# Antibody Fv variants against the Slit homolog 1 CTCK domain

The target is the CTCK domain of *Caenorhabditis elegans* Slit homolog 1 protein.

Target sequence: CDKQKFRRHHIENECRSVDRIKIAECNGYCGGEQNCCTAVKKKQRKVKMICKNGTTKISTVHIIRQCQCEPTKSV

Starting Fv, numbered sequentially along each chain: VH: EVQLVQSGAEVKKPGSSVKVSCKASGYIDDRLIIHWVRQAPGQGLEWIGEIIARLDKANYNQKFKDRATLTVDKSTSTAYMELSSLRSEDTAVYYCAREELEEDFYIGMLIWGQGTLVTVSS VL: DIQMTQSPSSVSASVGDRVTITCKASQGIGDFLAWYQQKPGKSPKLLIYAGGNLVSGVPSRFSDSGSGTDFTLTISSLQPEDFATYFCQQQLITPLTFGGGTKVEIK

Modelled complex:
């Protein structure tokens, strides 16, 4: 279970981030179907966006900071 | 440390144009985004527009879109604001401000130039 | 465009006083608000950005609160160097817009 990092544009509605940003996904095996590789720590980031109509705006993006195997029924 | 140094004060006649420069010094990356803001005497702050240097793309306040031109010379790290068809109500201090980003998050207009007084009178 | 309305337009206060300045947006802006200080003859100085984030080097007596449309800047104990004009500014969407300013004067 690992955090995989990518650099890509954040897309939201008709806007995309000006720059490619670090985005992470949780991937990997957790030793059985009873556990999932899950985001357990996230951080909010404010990201500058450019929209089709030419305006710019700021969006909040939740960036995964830590992945961990968690029980699938830990609600 | 980053500083923004603007060109000096100007006195202009109605109908003419002014071009204000804003030189960024210190450590500069390719994410240079410069905002332009003006302040008429005794008045508040008014956003003119921004230029995103890496994209060579300007975004204007609708009020100024027909008269303002924002450019940047990446080789000298100097932004320019040109305002045409000047009127007396354009008399103001014109500021440049650099947008700041720490890692992957937005701060805003953190670093400001010292301001350039443009006086438009007959 | 999002209009920003600041109040009061001025306040007189003594060193040590708590000063509160309010700012109202014409539509919801989440927490995308900045506060600036401006002294006569000087450029604006960013104090607080994106709701509650204090710029490095700004004294902790400055704080803000609010979200959505109603926001407050608080100076918990006014110091002589704090007399200035303060502006709010919405950071959500262009055109970026500022409040009309609040002049803080020391008695």
């Amino acid at each position: 279970c690992d955090k995989q990092k990518f650099r890509r544009h954040h897309i939201e509605n008709e806007c995309r981030s000006v720059d490619r940003i670090k985005i992470a996904e949780c991937n990997g095996y957790c030793g059985g179907e009873q556990n999932c590789c899950t985001a357990v720590k996230k951080k909010q980031r404010k990201v500058k966006m450019i929209c089709k109509n030419g305006t710019t705006k700021i969006s909040t993006v939740h960036i995964i900071r830590q992945c961990q195997c968690e029980p699938t029924k830990s609600v | 440390e980053v500083q923004l140094v603007q060109s000096g004060a100007e006195v202009k006649k109605p109908g003419s144009s002014v071009k204000v420069s804003c030189k960024a010094s210190g450590y500069i990356d390719d994410r240079l985004i410069i905002h332009w803001v003006r302040q008429a005497p005794g008045q508040g702050l008014e956003w003119i527009g921004e230029i995103i240097a890496r994209l060579d793309k300007a975004n204007y306040n609708q009020k100024f879109k027909d008269r303002a031109t924002l450019t940047v010379d990446k080789s000298t790290s100097t932004a320019y604001m040109e305002l045409s068809s000047l009127r007396s109500e354009d008399t103001a201090v014109y500021y440049c401000a650099r947008e700041e980003l720490e890692e992957d998050f937005y701060i805003g207009m953190l670093i400001w130039g010292q301001g350039t007084l443009v006086t438009v009178s007959s | 465009d999002i209009q920003m309305t600041q109040s009061p337009s001025s306040v007189s206060a003594s060193v040590g006083d708590r000063v509160t300045i309010t700012c109202k947006a014409s539509q919801g802006i989440g927490d995308f608000l900045a506060w600036y200080q401006q002294k006569p003859g000087k450029s604006p100085k960013l104090l607080i950005y994106a709701g509650g984030n204090l710029v490095s080097g700004v004294p902790s007596r400055f704080s803000d609160s609010g979200s959505g449309t109603d926001f407050t800047l608080t100076i918990s104990s006014l110091q002589p160097e704090d007399f200035a004009t303060y502006f709010c500014q919405q950071q959500l969407i262009t055109p970026l817009t500022f409040g009309g300013g609040t002049k803080v004067e020391i008695k």

All structures and effects on binding described here are computed, and none has been tested experimentally.

## 1. Heavy-chain R31S, light-chain D31S

According to the prediction, heavy-chain R31S with light-chain D31S binds far worse than the starting design, which serves as the template. Heavy-chain Arg31 forms a salt bridge with target Asp19, and light-chain Asp31 with target Lys46. The variant has no reliable pose, but uncharged serine can preserve neither bridge, which may explain the loss.

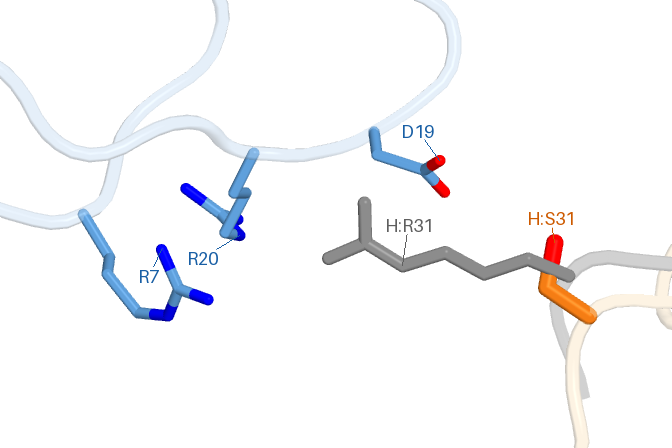
Heavy-chain R31S overlaid on the template pose, with the old side chain gray, the new orange, and target Arg7, Asp19 and Arg20 blue. Here and below, any dashes link polar atoms that lie close in one sampled model; the description keeps to bonds found in a majority of the models.

## 2. Heavy-chain E50D/E103D/Y106F

One would expect heavy-chain E50D/E103D/Y106F to bind about as tightly as the template, which is retained. Heavy-chain Asp50 keeps the bridge to target Lys48 but loses a hydrogen bond to target Thr56, while heavy-chain Asp103 loses the bridge to target Arg45. New hydrogen bonds elsewhere may compensate. Heavy-chain Phe106 preserves the tyrosine's contacts, suggesting a dispensable hydroxyl.

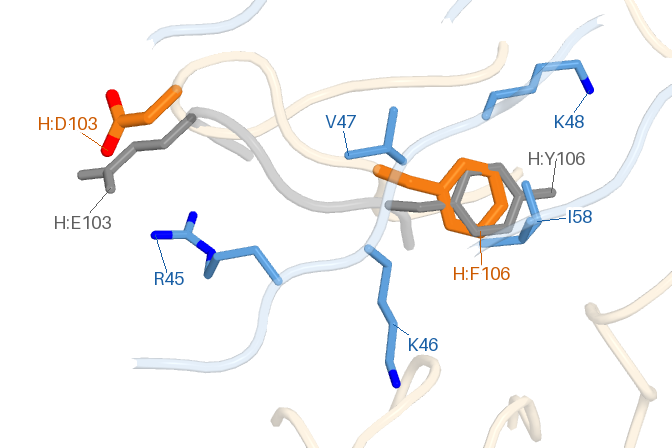
Heavy-chain E103D/Y106F beside target Arg45, Lys46 and Ile58.

## 3. Heavy-chain R54H, light-chain D31Y

Set against the template, heavy-chain R54H with light-chain D31Y shows inferior predicted binding. The original residues form salt bridges with target Asp19 and Lys46, respectively. Largely neutral rings probably cannot maintain these, although the variant's placement is uncertain.

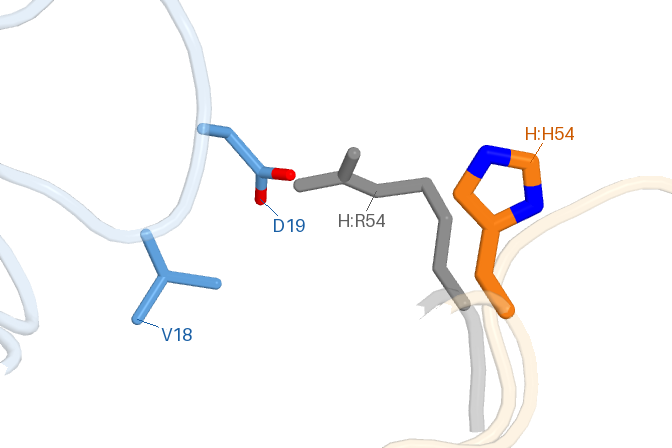
Heavy-chain R54H overlaid on the template pose near target Val18 and Asp19.

## 4. Heavy-chain E99Y/D104G, light-chain I93Y

Heavy-chain E99Y/D104G with light-chain I93Y is predicted to bind worse than the template. Heavy-chain Glu99 pairs with target Lys48 through a charge that tyrosine lacks, and glycine may loosen CDR-H3. Without a dependable structure, both explanations remain tentative.

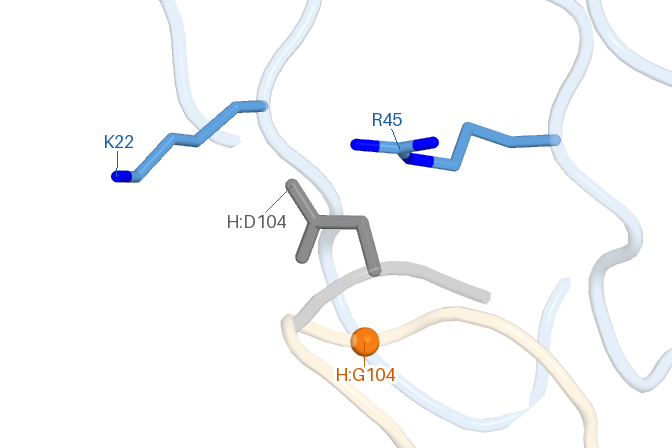
Heavy-chain D104G overlaid on the template pose near target Lys22 and Arg45.

## 5. Heavy-chain I33P, light-chain A50L/L92V

One would expect heavy-chain I33P with light-chain A50L/L92V to bind far more weakly than the template. Heavy-chain Ile33 rests against target Lys48, and light-chain Ala50 against target Lys46. Proline may distort CDR-H1 and leucine may crowd target Lys46, but the new contacts cannot be established.

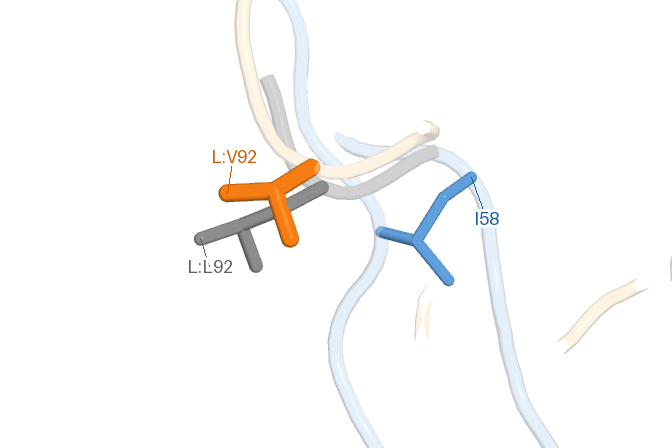
Light-chain L92V beside target Ile58.

## 6. Heavy-chain I33M/D104W, light-chain A50W

Compared with the template, heavy-chain I33M/D104W with light-chain A50W has inferior computed binding. Its pose is unresolved. Tryptophan, like leucine, may be too large for the space that light-chain Ala50 occupies beside target Lys46.

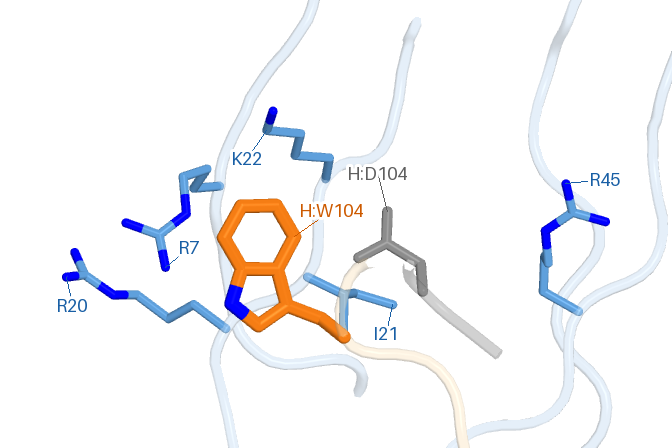
Heavy-chain D104W near target Arg7, Ile21, Lys22 and Arg45.

## 7. Heavy-chain L101Y/E103D, light-chain L92Y

According to the prediction, heavy-chain L101Y/E103D with light-chain L92Y binds better, and it becomes the template. In CDR-H3, Leu101 has no stable target contact, whereas Tyr101 reaches target Lys48, plausibly giving the lysine's aliphatic stem a flat surface to lie on. Heavy-chain Asp103 exchanges the bridge to target Arg45 for a backbone hydrogen bond, and light-chain Tyr92 retains backbone pairing with target Ile58. No single replacement can be credited.

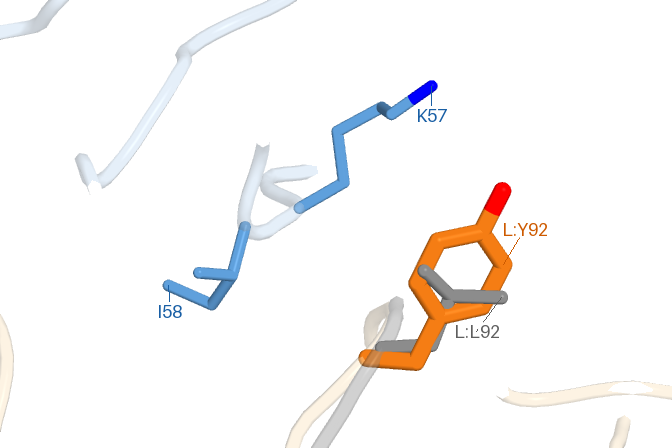
Light-chain L92Y beside target Lys57 and Ile58.

## 8. Heavy-chain N59S

Heavy-chain N59S is expected to bind about as tightly as the template and is not carried forward. This CDR-H2 asparagine only grazes target Gly54 and Thr56. Serine hydrogen-bonds to the backbone of target Gly54, perhaps gaining little because the bond replaces one to water.

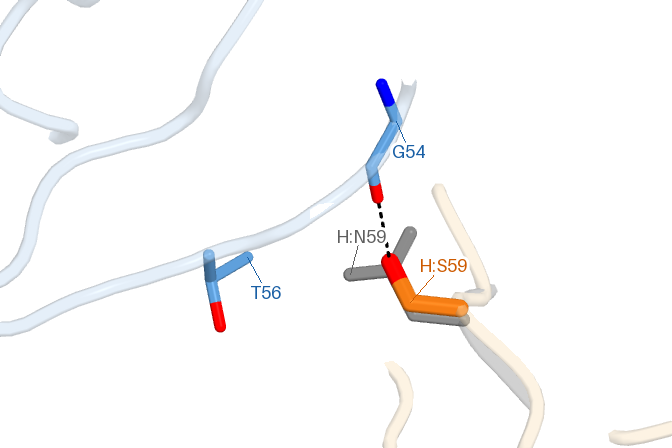
Heavy-chain N59S beside target Gly54 and Thr56.

## 9. Heavy-chain F105V, light-chain I93F

Against the template, heavy-chain F105V with light-chain I93F proves inferior in modelled binding. The smaller valine still touches target Arg45 but not Lys46, and heavy-chain Tyr101 loses target Lys48. Reduced CDR-H3 packing seems to outweigh the new contact between light-chain Phe93 and target Thr55.

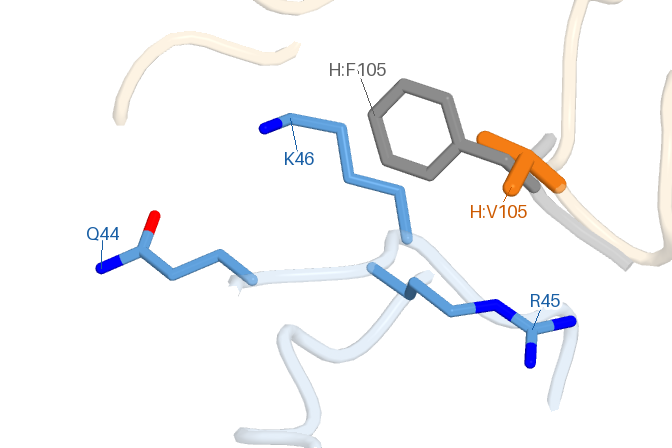
Heavy-chain F105V beside target Gln44, Arg45 and Lys46.

## 10. Heavy-chain K57A/Y101W, light-chain F32Y

Heavy-chain K57A/Y101W with light-chain F32Y is predicted to bind much like the template, which stands. Heavy-chain Trp101 spreads across target Lys46, Val47, Lys48 and Ile58, and light-chain Tyr32 hydrogen-bonds to target Thr60. However, heavy-chain Ala57 loses target Ile50 and heavy-chain Phe105 leaves target Arg45 and Lys46, so gains and losses may cancel.

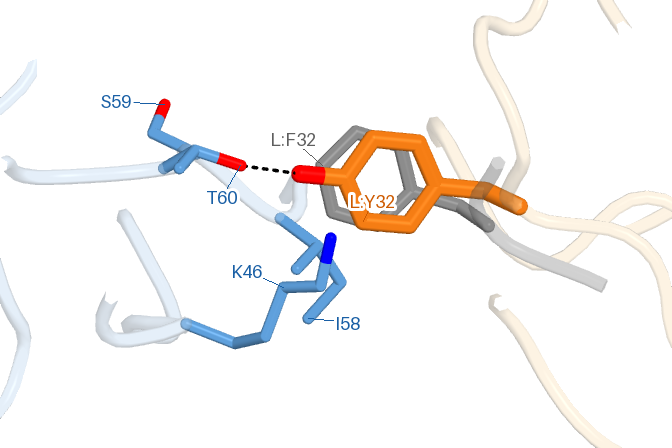
Light-chain F32Y beside target Lys46, Ile58, Ser59 and Thr60.

## 11. Heavy-chain I52T, light-chain I93Y

One would expect heavy-chain I52T with light-chain I93Y to bind more weakly than the template. Heavy-chain Ile52 packs against target Val18, which threonine scarcely reaches, while light-chain Tyr93 keeps contact with target Lys57. Other contacts also shift, with heavy-chain Ile33 leaving target Lys48, so the cause may lie in this wider rearrangement.

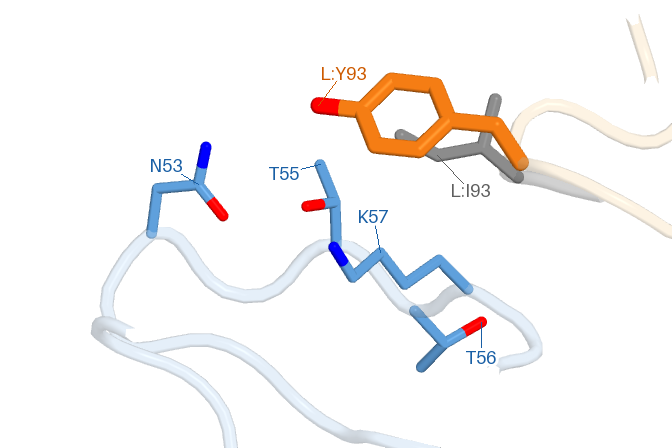
Light-chain I93Y beside target Thr55, Thr56 and Lys57.

## 12. Light-chain F32L

Set against the template, light-chain F32L shows superior predicted binding and replaces it. This CDR-L1 leucine keeps target Lys46 and Ile58 but gives up Ser59, while light-chain Thr94 gains packing against target Thr56. The smaller side chain may let the light chain settle more closely.

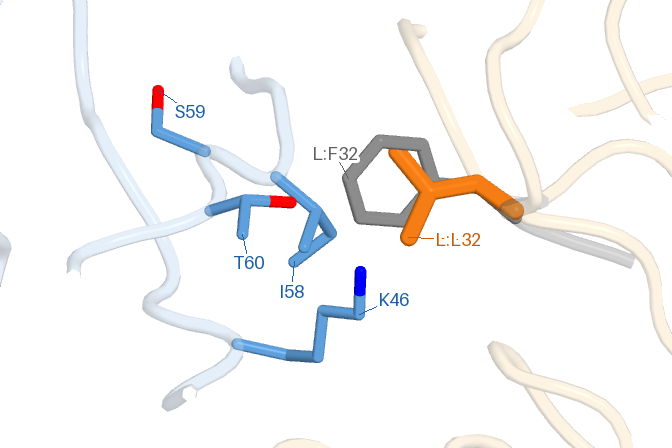
Light-chain F32L beside target Lys46, Ile58 and Ser59.

## 13. Heavy-chain R31K/F105E, light-chain T94N

According to the prediction, heavy-chain R31K/F105E with light-chain T94N binds about as well as the template, which is kept. Heavy-chain Lys31 loses the bridge to target Asp19, which thus appears nonessential. In possible compensation, heavy-chain Glu105 still lies against target Arg45 and Lys46 and hydrogen-bonds to the latter's backbone. Light-chain Asn94 preserves backbone pairing with target Thr56 and adds contact with target Thr55.

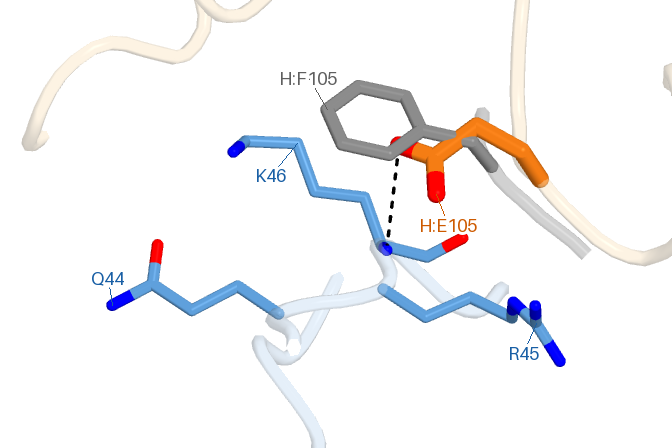
Heavy-chain F105E beside target Gln44, Arg45 and Lys46.

## 14. Heavy-chain D104N, light-chain L32T

Heavy-chain D104N with light-chain L32T is expected to bind about as tightly as the template and is set aside. Heavy-chain residue 104 moves from target Ile21 and Lys22 to Asp19 and Arg20, while light-chain Thr32 keeps target Ile58 but loses Lys46. New packing of heavy-chain Phe105 against target Ile21 and Ile63 may offset the losses.

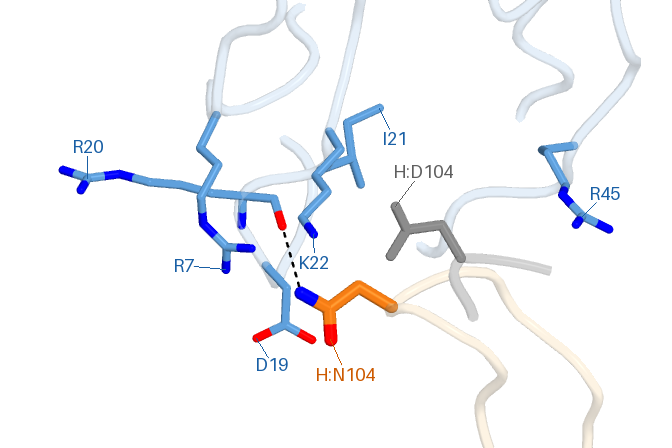
Heavy-chain D104N beside target Asp19, Arg20, Ile21 and Lys22.

## 15. Heavy-chain K57L

In computed binding, heavy-chain K57L is essentially indistinguishable from the template, which remains. Leucine loses the lysine's contact with target Ile50, suggesting that this CDR-H2 contact contributes little.

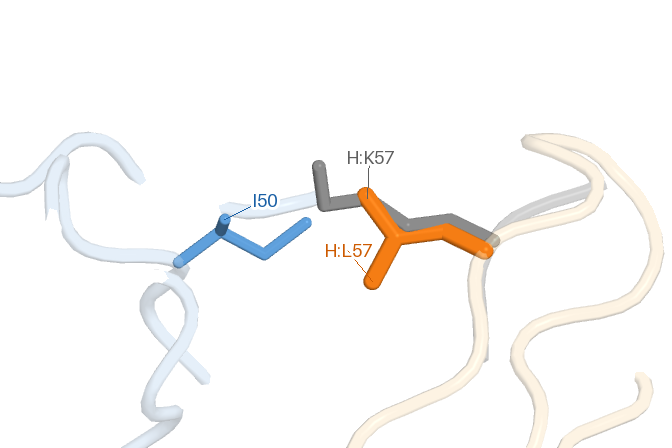
Heavy-chain K57L near target Ile50.

## 16. Light-chain L32T/T94I

Light-chain L32T/T94I is predicted to bind better and becomes the template. Light-chain Thr32 here retains both target Lys46 and Ile58. In CDR-L3, Ile94 gives up the threonine's side-chain contacts with target Thr56, keeps the backbone pairing, and meets target Thr55. Nonpolar packing there may help, but T94I is not tested alone and the replacements may act together.

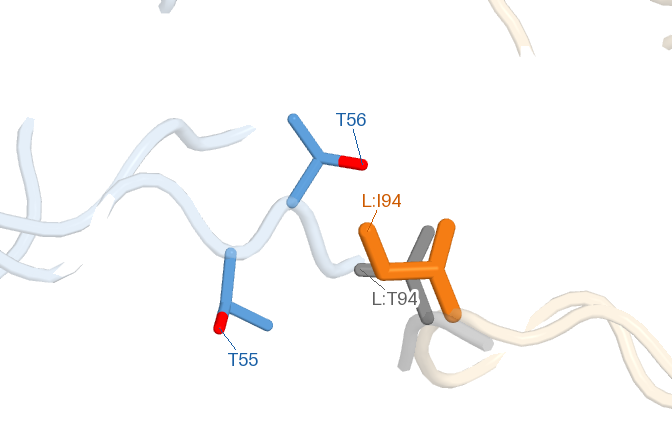
Light-chain T94I beside target Thr55 and Thr56.

## 17. Heavy-chain H35Y/R54E/E99L

One would expect heavy-chain H35Y/R54E/E99L to bind more weakly than the template. Heavy-chain Glu54 puts a like charge beside target Asp19 in place of a salt bridge, and heavy-chain Leu99 touches target Lys48 without balancing its charge. A new hydrogen bond from heavy-chain Tyr35 to that lysine apparently cannot compensate.

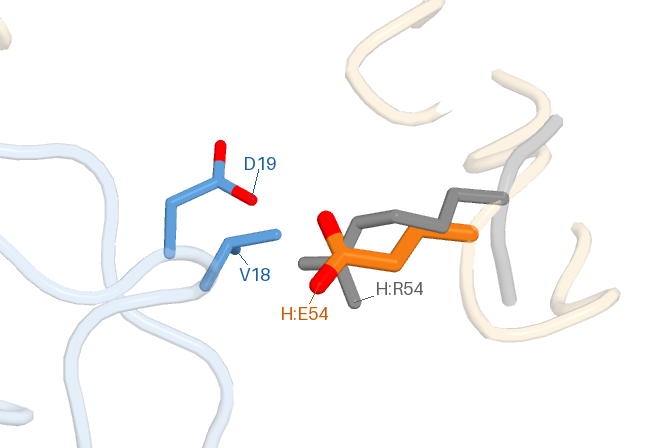
Heavy-chain R54E beside target Val18 and Asp19.

## The resulting design and the target's preferences

The best design, from round 16, carries heavy-chain L101Y/E103D and light-chain F32T/L92Y/T94I. It is predicted to bind far better than the starting Fv.

Final sequence: VH: EVQLVQSGAEVKKPGSSVKVSCKASGYIDDRLIIHWVRQAPGQGLEWIGEIIARLDKANYNQKFKDRATLTVDKSTSTAYMELSSLRSEDTAVYYCAREEYEDDFYIGMLIWGQGTLVTVSS VL: DIQMTQSPSSVSASVGDRVTITCKASQGIGDTLAWYQQKPGKSPKLLIYAGGNLVSGVPSRFSDSGSGTDFTLTISSLQPEDFATYFCQQQYIIPLTFGGGTKVEIK

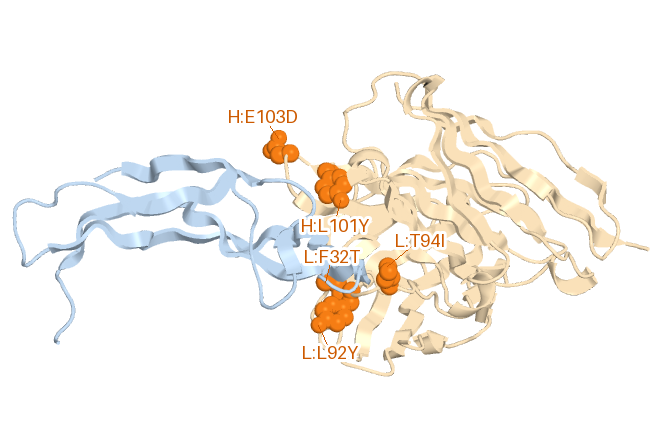
The final complex, with the target pale blue, the binder pale orange, and side chains differing from the start as orange spheres.

The predictions favor a binder that surrounds target Lys46 and Lys48 with acidic partners and close packing. Heavy-chain Glu50 and Glu99 pair with target Lys48, flanked by heavy-chain Ile33 and an aromatic residue at 101. Light-chain Asp31 pairs with target Lys46, beside an aromatic ring at heavy-chain 106. Target Asp19 suits a positive partner at heavy-chain 54.

Light-chain 92 and 94 pair through their backbones with target Ile58 and Thr56. The favored combination has tyrosine and isoleucine at these binder positions, with a side chain smaller than phenylalanine at light-chain 32. Heavy-chain 57 and 59 tolerate the replacements tried.

The predictions disfavor removing the charges at light-chain 31 and heavy-chain 54 and 99, enlarging light-chain Ala50, placing aromatics at light-chain 93, replacing heavy-chain Ile33, and introducing heavy-chain Thr52 or Val105. Because these changes occur only in combinations, each caution remains an inference.